Q: The target is galactose isomerase, with this sequence: MTIAIGSDMDAAILKVAVEELQKRGHEVLPFGRLLTAEAPWPKVGMEVAEAVVRGHADQGIVFCWTGTGVSMAANKVKGARAALCWDAPTAAGARQWNDANILAMSLRYTSEEMLKEILNAWFSNATSTEEEDQACIRYLKEMDA

The starting minibinder is: MTKKEERKLLFEIVELQKKAAKQGSEYAELIAEFHVDGVKNPELIEEYAEAAKELLEEEEANQ

Backbone model:
């Protein structure tokens, strides 16, 4: 897949994230501090989300200090479903039950080992086919109309 | 253009941006803007890729 990835701050875990994506055979489309020196978190969230919803990336990954800002910004773009995740069960649930297409993470909280666990769960889980889950996902998608 | 072709051109702009940044080019930030704007305006991606190449070629020729 092509994964858009962005951050408003530089951090060692960004290199780890890119390496983990490339090891899985993904291409990385960079935004924010992975591309340029100036990267305010609202712009990062919007740019990654637009790459996803316009089809230039299949999914997105966004970072800021708490992860909350880039998650909020991404979710203002119609068609984006950004989920702030702090562990593997949360990342699995975001994929399964929320059909999340953008993974948001905190630079402050996420260790390199937590990042690897989160990414493994995120890419190992598909969206639920259960009707109850699909009904909630449709309701969420209809809110973008 | 197809989405595959658009993605290819966006990756080319990224590689040109990385080259510009590595060599200290004054155009590194502008080429980064071409990438971002190309996502929003896919009809311009080809023009942005060509412009990025031309800017770096002219800069290198002057040095």
């Amino acid at each position: 897949m092509t994964i858009a990835i962005g951050s408003d701050m530089d951090a060692a875990i960004l290199k780890v994230a890119v390496e983990e994506l490339q090891k899985r055979g993904h291409e990385v489309l960079p935004f924010g501090r992975l591309l340029t020196a100036e990267a305010p978190w609202p712009k990062v969230g919007m740019e990654v989300a637009e790459a996803v919803v316009r089809g230039h990336a299949d999914q997105g990954i966004v970072f800021c200090w708490t992860g909350t800002g880039v998650s909020m910004a991404a979710n203002k773009v119609k068609g984006a479903r950004a989920a702030l995740c702090w562990d593997a069960p949360t990342a699995a649930g975001a994929r399964q039950w929320n059909d999340a297409n953008i993974l948001a993470m905190s630079l402050r909280y996420t260790s390199e080992e937590m990042l690897k666990e989160i990414l493994n769960a995120w890419f190992s889980n598909a969206t639920s086919t259960e009707e109850e889950d699909q009904a909630c996902i449709r309701y969420l998608k209809e809110m973008d109309a | 253009m197809t989405k595959k072709e658009e993605r290819k051109l966006l990756f080319e702009i990224v590689e040109l941006q990385k080259k510009a940044a590595k060599q200290g080019s004054e155009y590194a930030e502008l080429i980064a803007e071409f990438h971002v704007d190309g996502v929003k305006n896919p009809e311009l991606i080809e023009e942005y890729a060509e412009a990025a190449k031309e800017l770096l070629e002219e800069e290198e020729a002057n040095q």

A: All structures and binding outcomes discussed here are a model's predictions, not measurements.

Q: Binder F11, on helix 1, rests against target T2, E27, V28 and L29. F11I would impair recognition of the target. True?

A: Not true; predicted recognition stays about steady. I11 reaches only target E27, suggesting that the ring's broad contact is dispensable. The starting design remains the template, the best so far and the basis for edits.

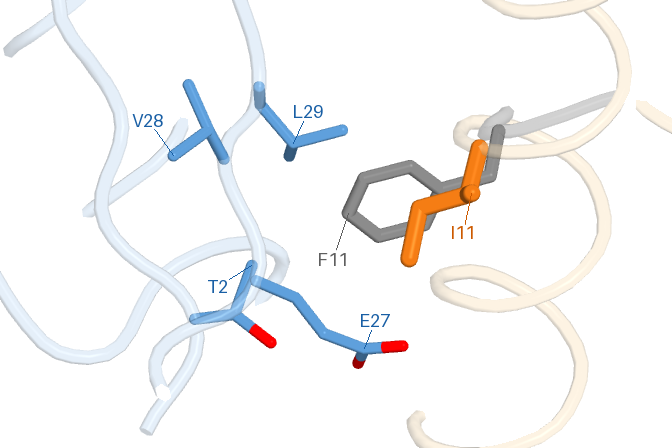
F11I beside target T2, E27, V28 and L29, with the old side chain gray, the new one orange and target residues blue. Dashes in these pictures mark polar contacts in a single prediction; the discussion ignores those that don't recur across predictions.

Q: Binder V36, on helix 2, touches target E47. Would V36E be a step backward?

A: Yes, predicted binding worsens, and the model cannot place the mutant reliably. Repulsion between the new glutamate and target E47 is a likely cause. V36 stays.

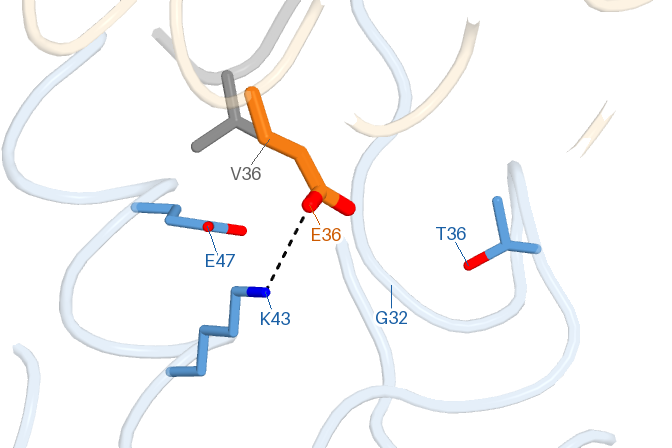
V36E near target G32, T36, K43 and E47.

Q: Binder K40, also on helix 2, lies against target M46. Is K40D a stronger binder than the template, or a weaker one?

A: A weaker one, by prediction, so K40 stays. No dependable arrangement emerges, but reversing the charge may be unfavorable near target E47 and E50.

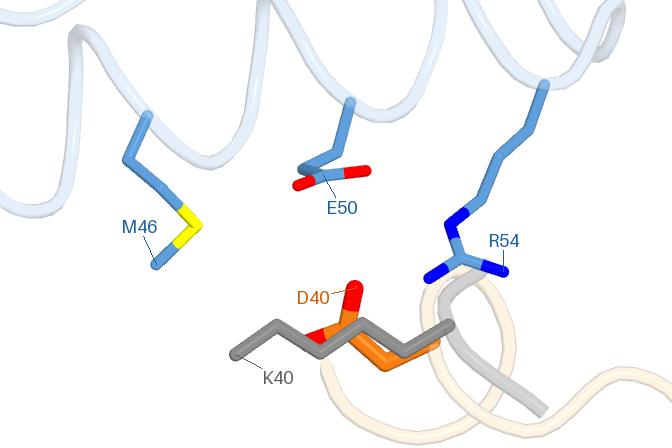
K40D near target M46, E50 and R54.

Q: On helix 1, binder E6 hydrogen-bonds to target H56, while binder K18 has no consistent contact. E6I/K18Q would impair recognition. True?

A: Not true; predicted recognition improves, and this becomes the template. I6 packs against target H56, which gains a hydrogen bond from the backbone of binder V39, and binder L10 reaches target L29. Neither edit can be credited alone.

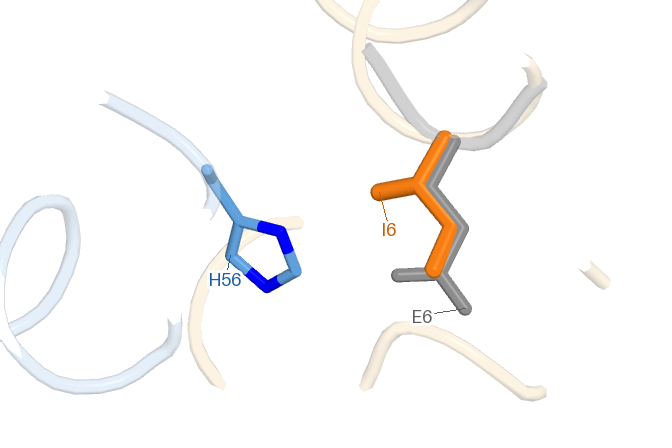
E6I beside target H56.

Q: Binder H35, on helix 2, touches target L29, F31 and L35 and hydrogen-bonds to the backbone of target P30. Would H35L be a step backward?

A: No, a predicted step forward, and it is kept. The leucine contacts target L35 and gives up the hydrogen bond. This largely hydrophobic patch probably prefers a nonpolar partner, which sheds water more easily.

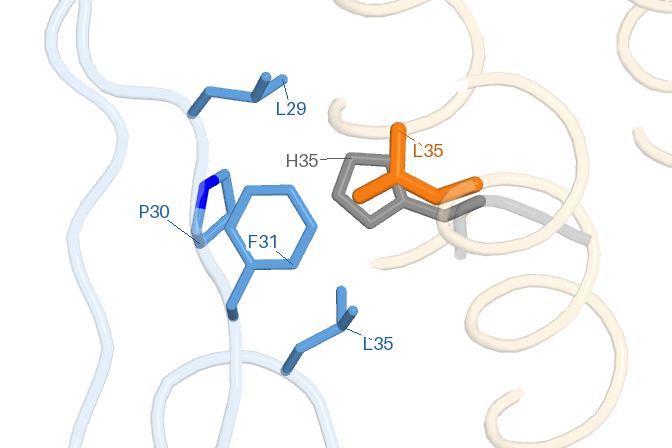
H35L among target L29, P30, F31 and L35.

Q: Binder R7, on helix 1, forms a salt bridge with target D58 and hydrogen-bonds to target T2 and the G55 and H56 backbone. Binder F11 still covers target T2 and E27 through L29. Is R7K/F11K stronger or weaker than the template?

A: Far weaker in the model, so it is dropped. K7 only grazes arginine's partners, and K11 finds no lasting contact. Lysine probably cannot reproduce arginine's fan of hydrogen bonds, though either edit could be responsible.

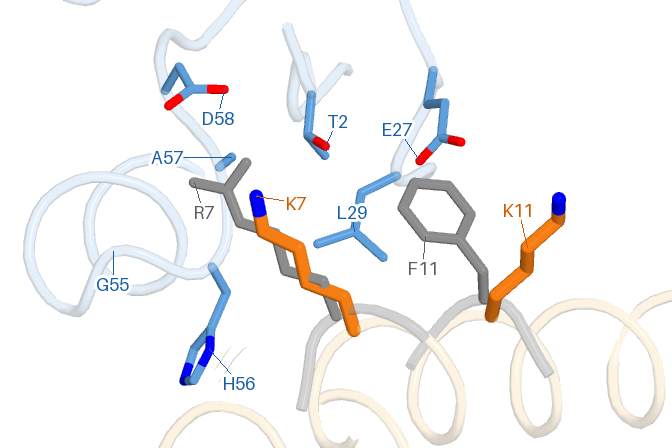
R7K/F11K near target T2, E27, L29, G55, H56 and D58.

Q: F11Q, replacing that same ring over the target's E27 to L29 strand, would impair recognition. True?

A: Not true; recognition is predicted to improve, giving a new template. Q11 hydrogen-bonds to the backbone of target V28. An amide that satisfies an exposed backbone group seems more useful here than packing by phenylalanine or isoleucine.

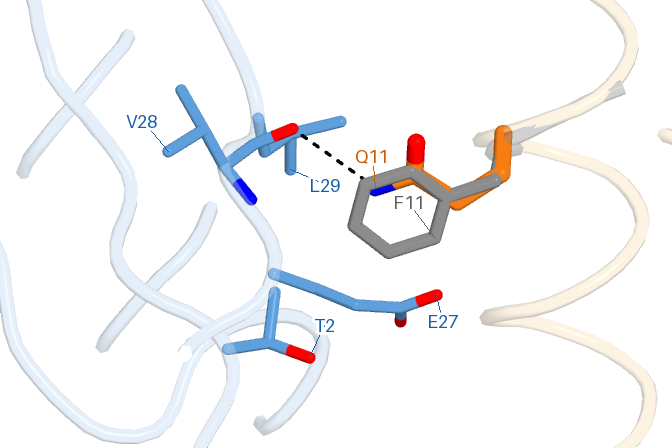
F11Q beside target T2, E27, V28 and L29.

Q: Binder L35 now touches target L29 and the target's own L35. Would L35Q be a step backward?

A: Yes, modelled binding worsens, so leucine stays. Q35 keeps both contacts and hydrogen-bonds to the backbone of target P30, as histidine does. That bond apparently fails to repay the cost of burying a polar group.

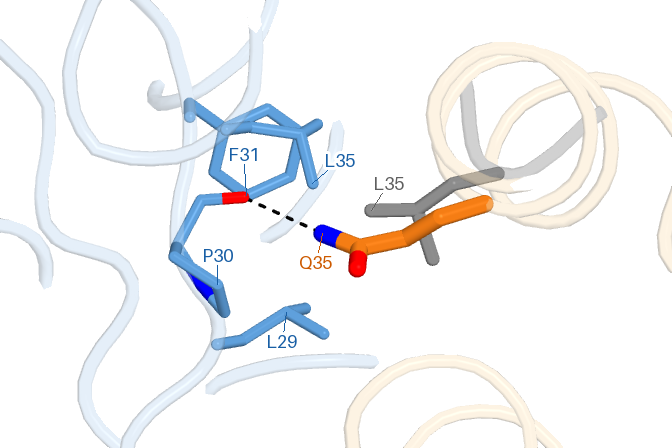
L35Q among target L29, P30, F31 and L35.

Q: On helix 2, binder A32 touches target L35, and binder L35 touches target L29 and L35. Which describes A32R/L35F: stronger than the template, or weaker?

A: Weaker, as computed, and it is set aside. Yet R32 adds a salt bridge to target E47, and F35 adds contact with target F31. Binder V36 loses target F31, which may reflect crowding, but the contacts don't clearly explain the result.

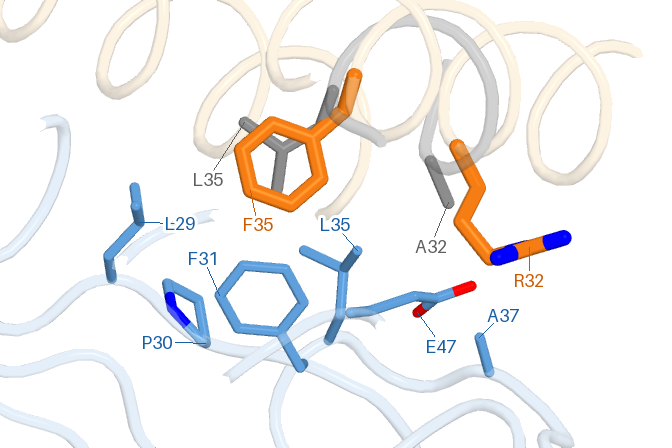
A32R/L35F near target L29, F31, L35 and E47.

Q: Binder I6 leans on target H56, and binder Q11 bonds to the backbone of target V28. I6Y/Q11V would impair recognition. True?

A: True, predicted recognition is badly impaired, with no trustworthy placement, and the template stands. Valine's side chain cannot make glutamine's hydrogen bond, and tyrosine may be too bulky, but their effects cannot be separated.

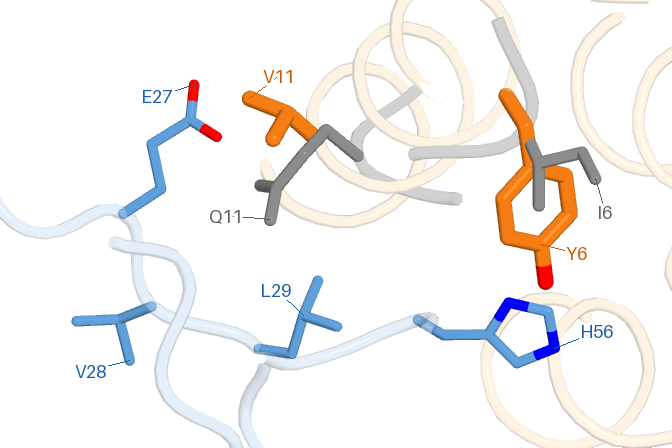
I6Y/Q11V near target E27, V28, L29 and H56.

Q: Binder L10, on helix 1, contacts target H56, while binder L35 meets target L29 and L35. Would L10V/L35Q be a step backward?

A: Yes, predicted binding worsens sharply, and neither edit is kept. Q35 again bonds to the backbone of target P30. V10 touches target L29 instead of H56, and binder I6 loses that histidine too. Since L35Q alone costs less, shortening L10 probably adds to the damage.

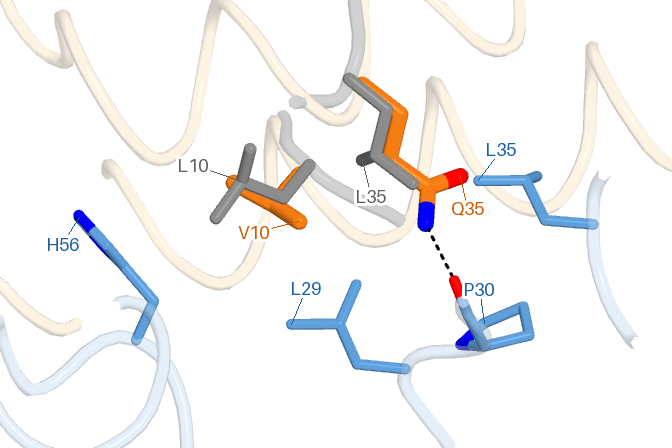
L10V/L35Q near target L29, P30, L35 and H56.

Q: Binder R7 engages target G55 through D58, and binder V39, on helix 2, sits against target F31, E50, A51 and H56. Is R7N/V39L a stronger binder or a weaker one?

A: A much weaker one than the template, by prediction, so it is discarded. N7 reaches only target H56, losing the salt bridge. L39 loses target E50 and the backbone hydrogen bond to target H56. Asparagine may be too short, leucine too large, or both.

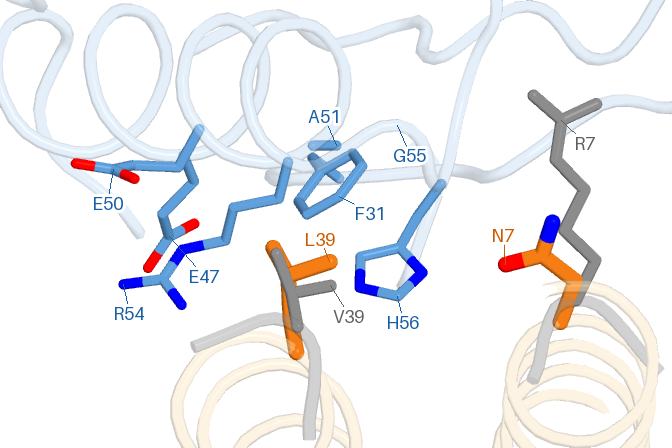
R7N/V39L near target F31, E50, A51, G55 and H56.

Q: Binder I6 touches target H56, and binder Q17, on helix 1, touches target L35 and bonds to its backbone. I6E/Q17A would impair recognition. True?

A: Not true; computed recognition improves, and both edits join the template. E6 restores its hydrogen bond to target H56, and binder K3 bonds to the backbone of target R54. A17 still touches target L35, while binder L35 shifts from that residue to target F31. The Q17 hydrogen bond seems dispensable, though neither edit is isolated.

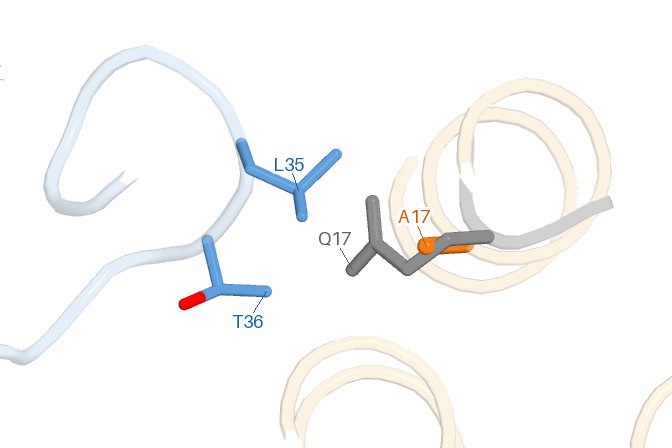
Q17A beside target L35 and T36.

Q: Binder Q11 bonds to target V28, and binder L35 touches target F31. Binder E33, on helix 2, forms a salt bridge with target K43, close to the like-charged target E47. Would Q11M/E33D/L35H be a step backward?

A: Yes, a large one in the prediction, so the template is unchanged. M11 touches target V28 and L29 without the hydrogen bond, D33 has no stable partner, and H35 meets target L29, F31 and L35. Lost polar contacts and a polar ring on the hydrophobic patch could all contribute.

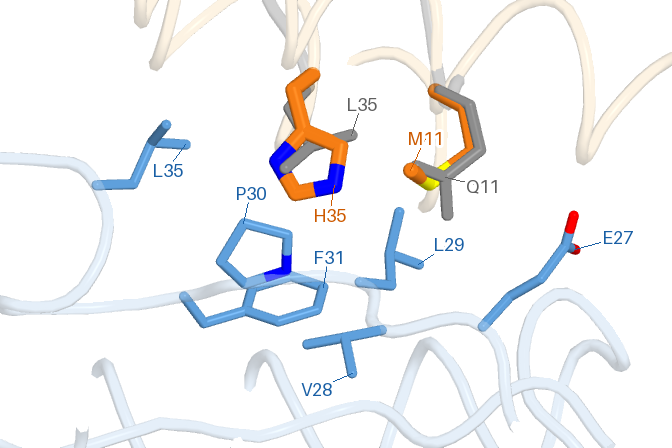
Q11M/L35H near target V28, L29, F31 and L35.

Q: Binder R7 holds target T2 and G55 through D58, binder V14 on helix 1 touches target P30, and binder V39 touches target E50 and A51. Is R7H/V14I/V39Y stronger or weaker than the template?

A: Far weaker in the model, and it is not kept. Its placement is too uncertain for reading contacts. Losing arginine's network or forcing a ring into valine's space could each explain this, and V14I's share is unknown.

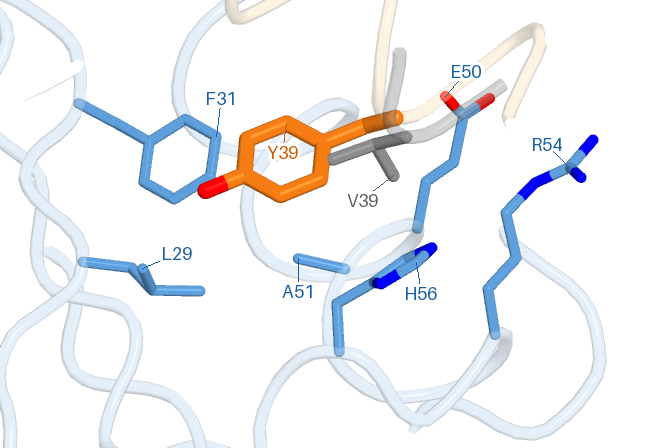
V39Y near target F31, E50, A51, R54 and H56.

Q: Binder K3, on helix 1, bonds to the backbone of target R54 and touches target G55, while binder V39 meets target E50 and A51. K3D/V39W would impair recognition. True?

A: True, and severely, according to the prediction, so the template holds. No reliable complex emerges. Tryptophan may be too big to fit against the target helix, and aspartate cannot donate lysine's hydrogen bond.

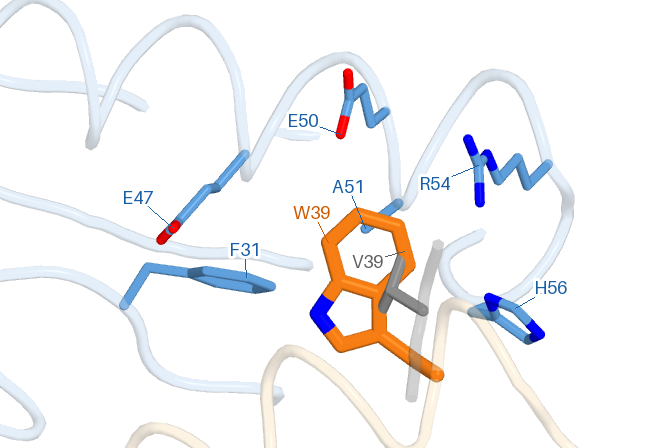
V39W near target F31, E47, E50, A51, R54 and H56.

Q: Binder K3 has those same contacts, binder A17 touches target L35, and binder V36 touches target F31 and E47. Would K3I/A17N/V36P be a step backward?

A: No, a predicted step forward, and it becomes the template. I3 lies against target G55 and H56, while N17 and P36 keep their predecessors' partners. Binder L35 gains target P30 and L35. Closer packing at both patches may explain the gain, which cannot be assigned to one edit.

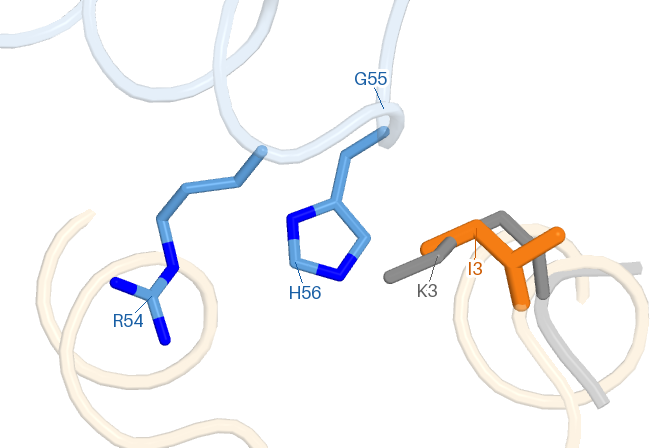
K3I beside target R54, G55 and H56.

Q: Binder R7 bonds to the backbone of target G55, touches target H56 and A57, and pairs with target D58. Is R7S stronger or weaker than the template?

A: Weaker, by prediction, so R7 stays. S7 merely brushes target H56, and binder I3 loses that residue. This single edit suggests that arginine's reach and charge matter at this loop.

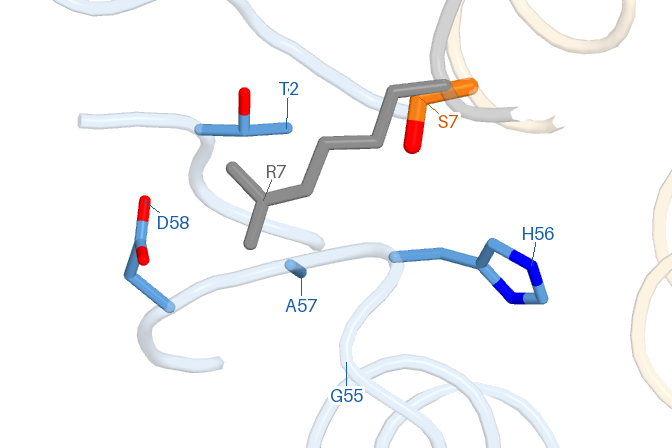
R7S near target T2, G55, H56, A57 and D58.

Q: Which design is best overall?

A: The template carrying K3I/F11Q/Q17N/K18Q/H35L/V36P relative to the start. It is predicted to bind far better than the starting design, with a confidently modelled interface. Its sequence is: MTIKEERKLLQEIVELNQKAAKQGSEYAELIAEFLPDGVKNPELIEEYAEAAKELLEEEEANQ

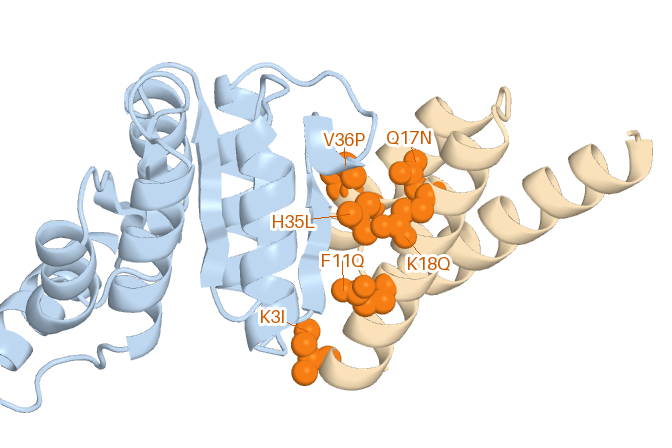
The whole final complex, with the target pale blue, the binder pale orange and side chains that differ from the start as orange spheres.

Q: What does this target want from a binder?

A: At the target's G55 to D58 loop, the predictions favor arginine at binder position 7, with binder I3, E6 and L10 gathered around target H56. Along the target strand, they favor glutamine at binder position 11 to bond with the backbone of target V28. On the hydrophobic patch of target L29, P30, F31 and L35, they favor leucine at binder position 35 over histidine or glutamine, even though those offer a hydrogen bond. Compact nonpolar residues appear to suit binder positions 36 and 39, against the target helix.

The predictions disfavor acidic residues at binder positions 36 and 40, and shortening R7 or probably L10. Larger side chains at binder position 39 also look risky, though that evidence comes only from mutants with several edits.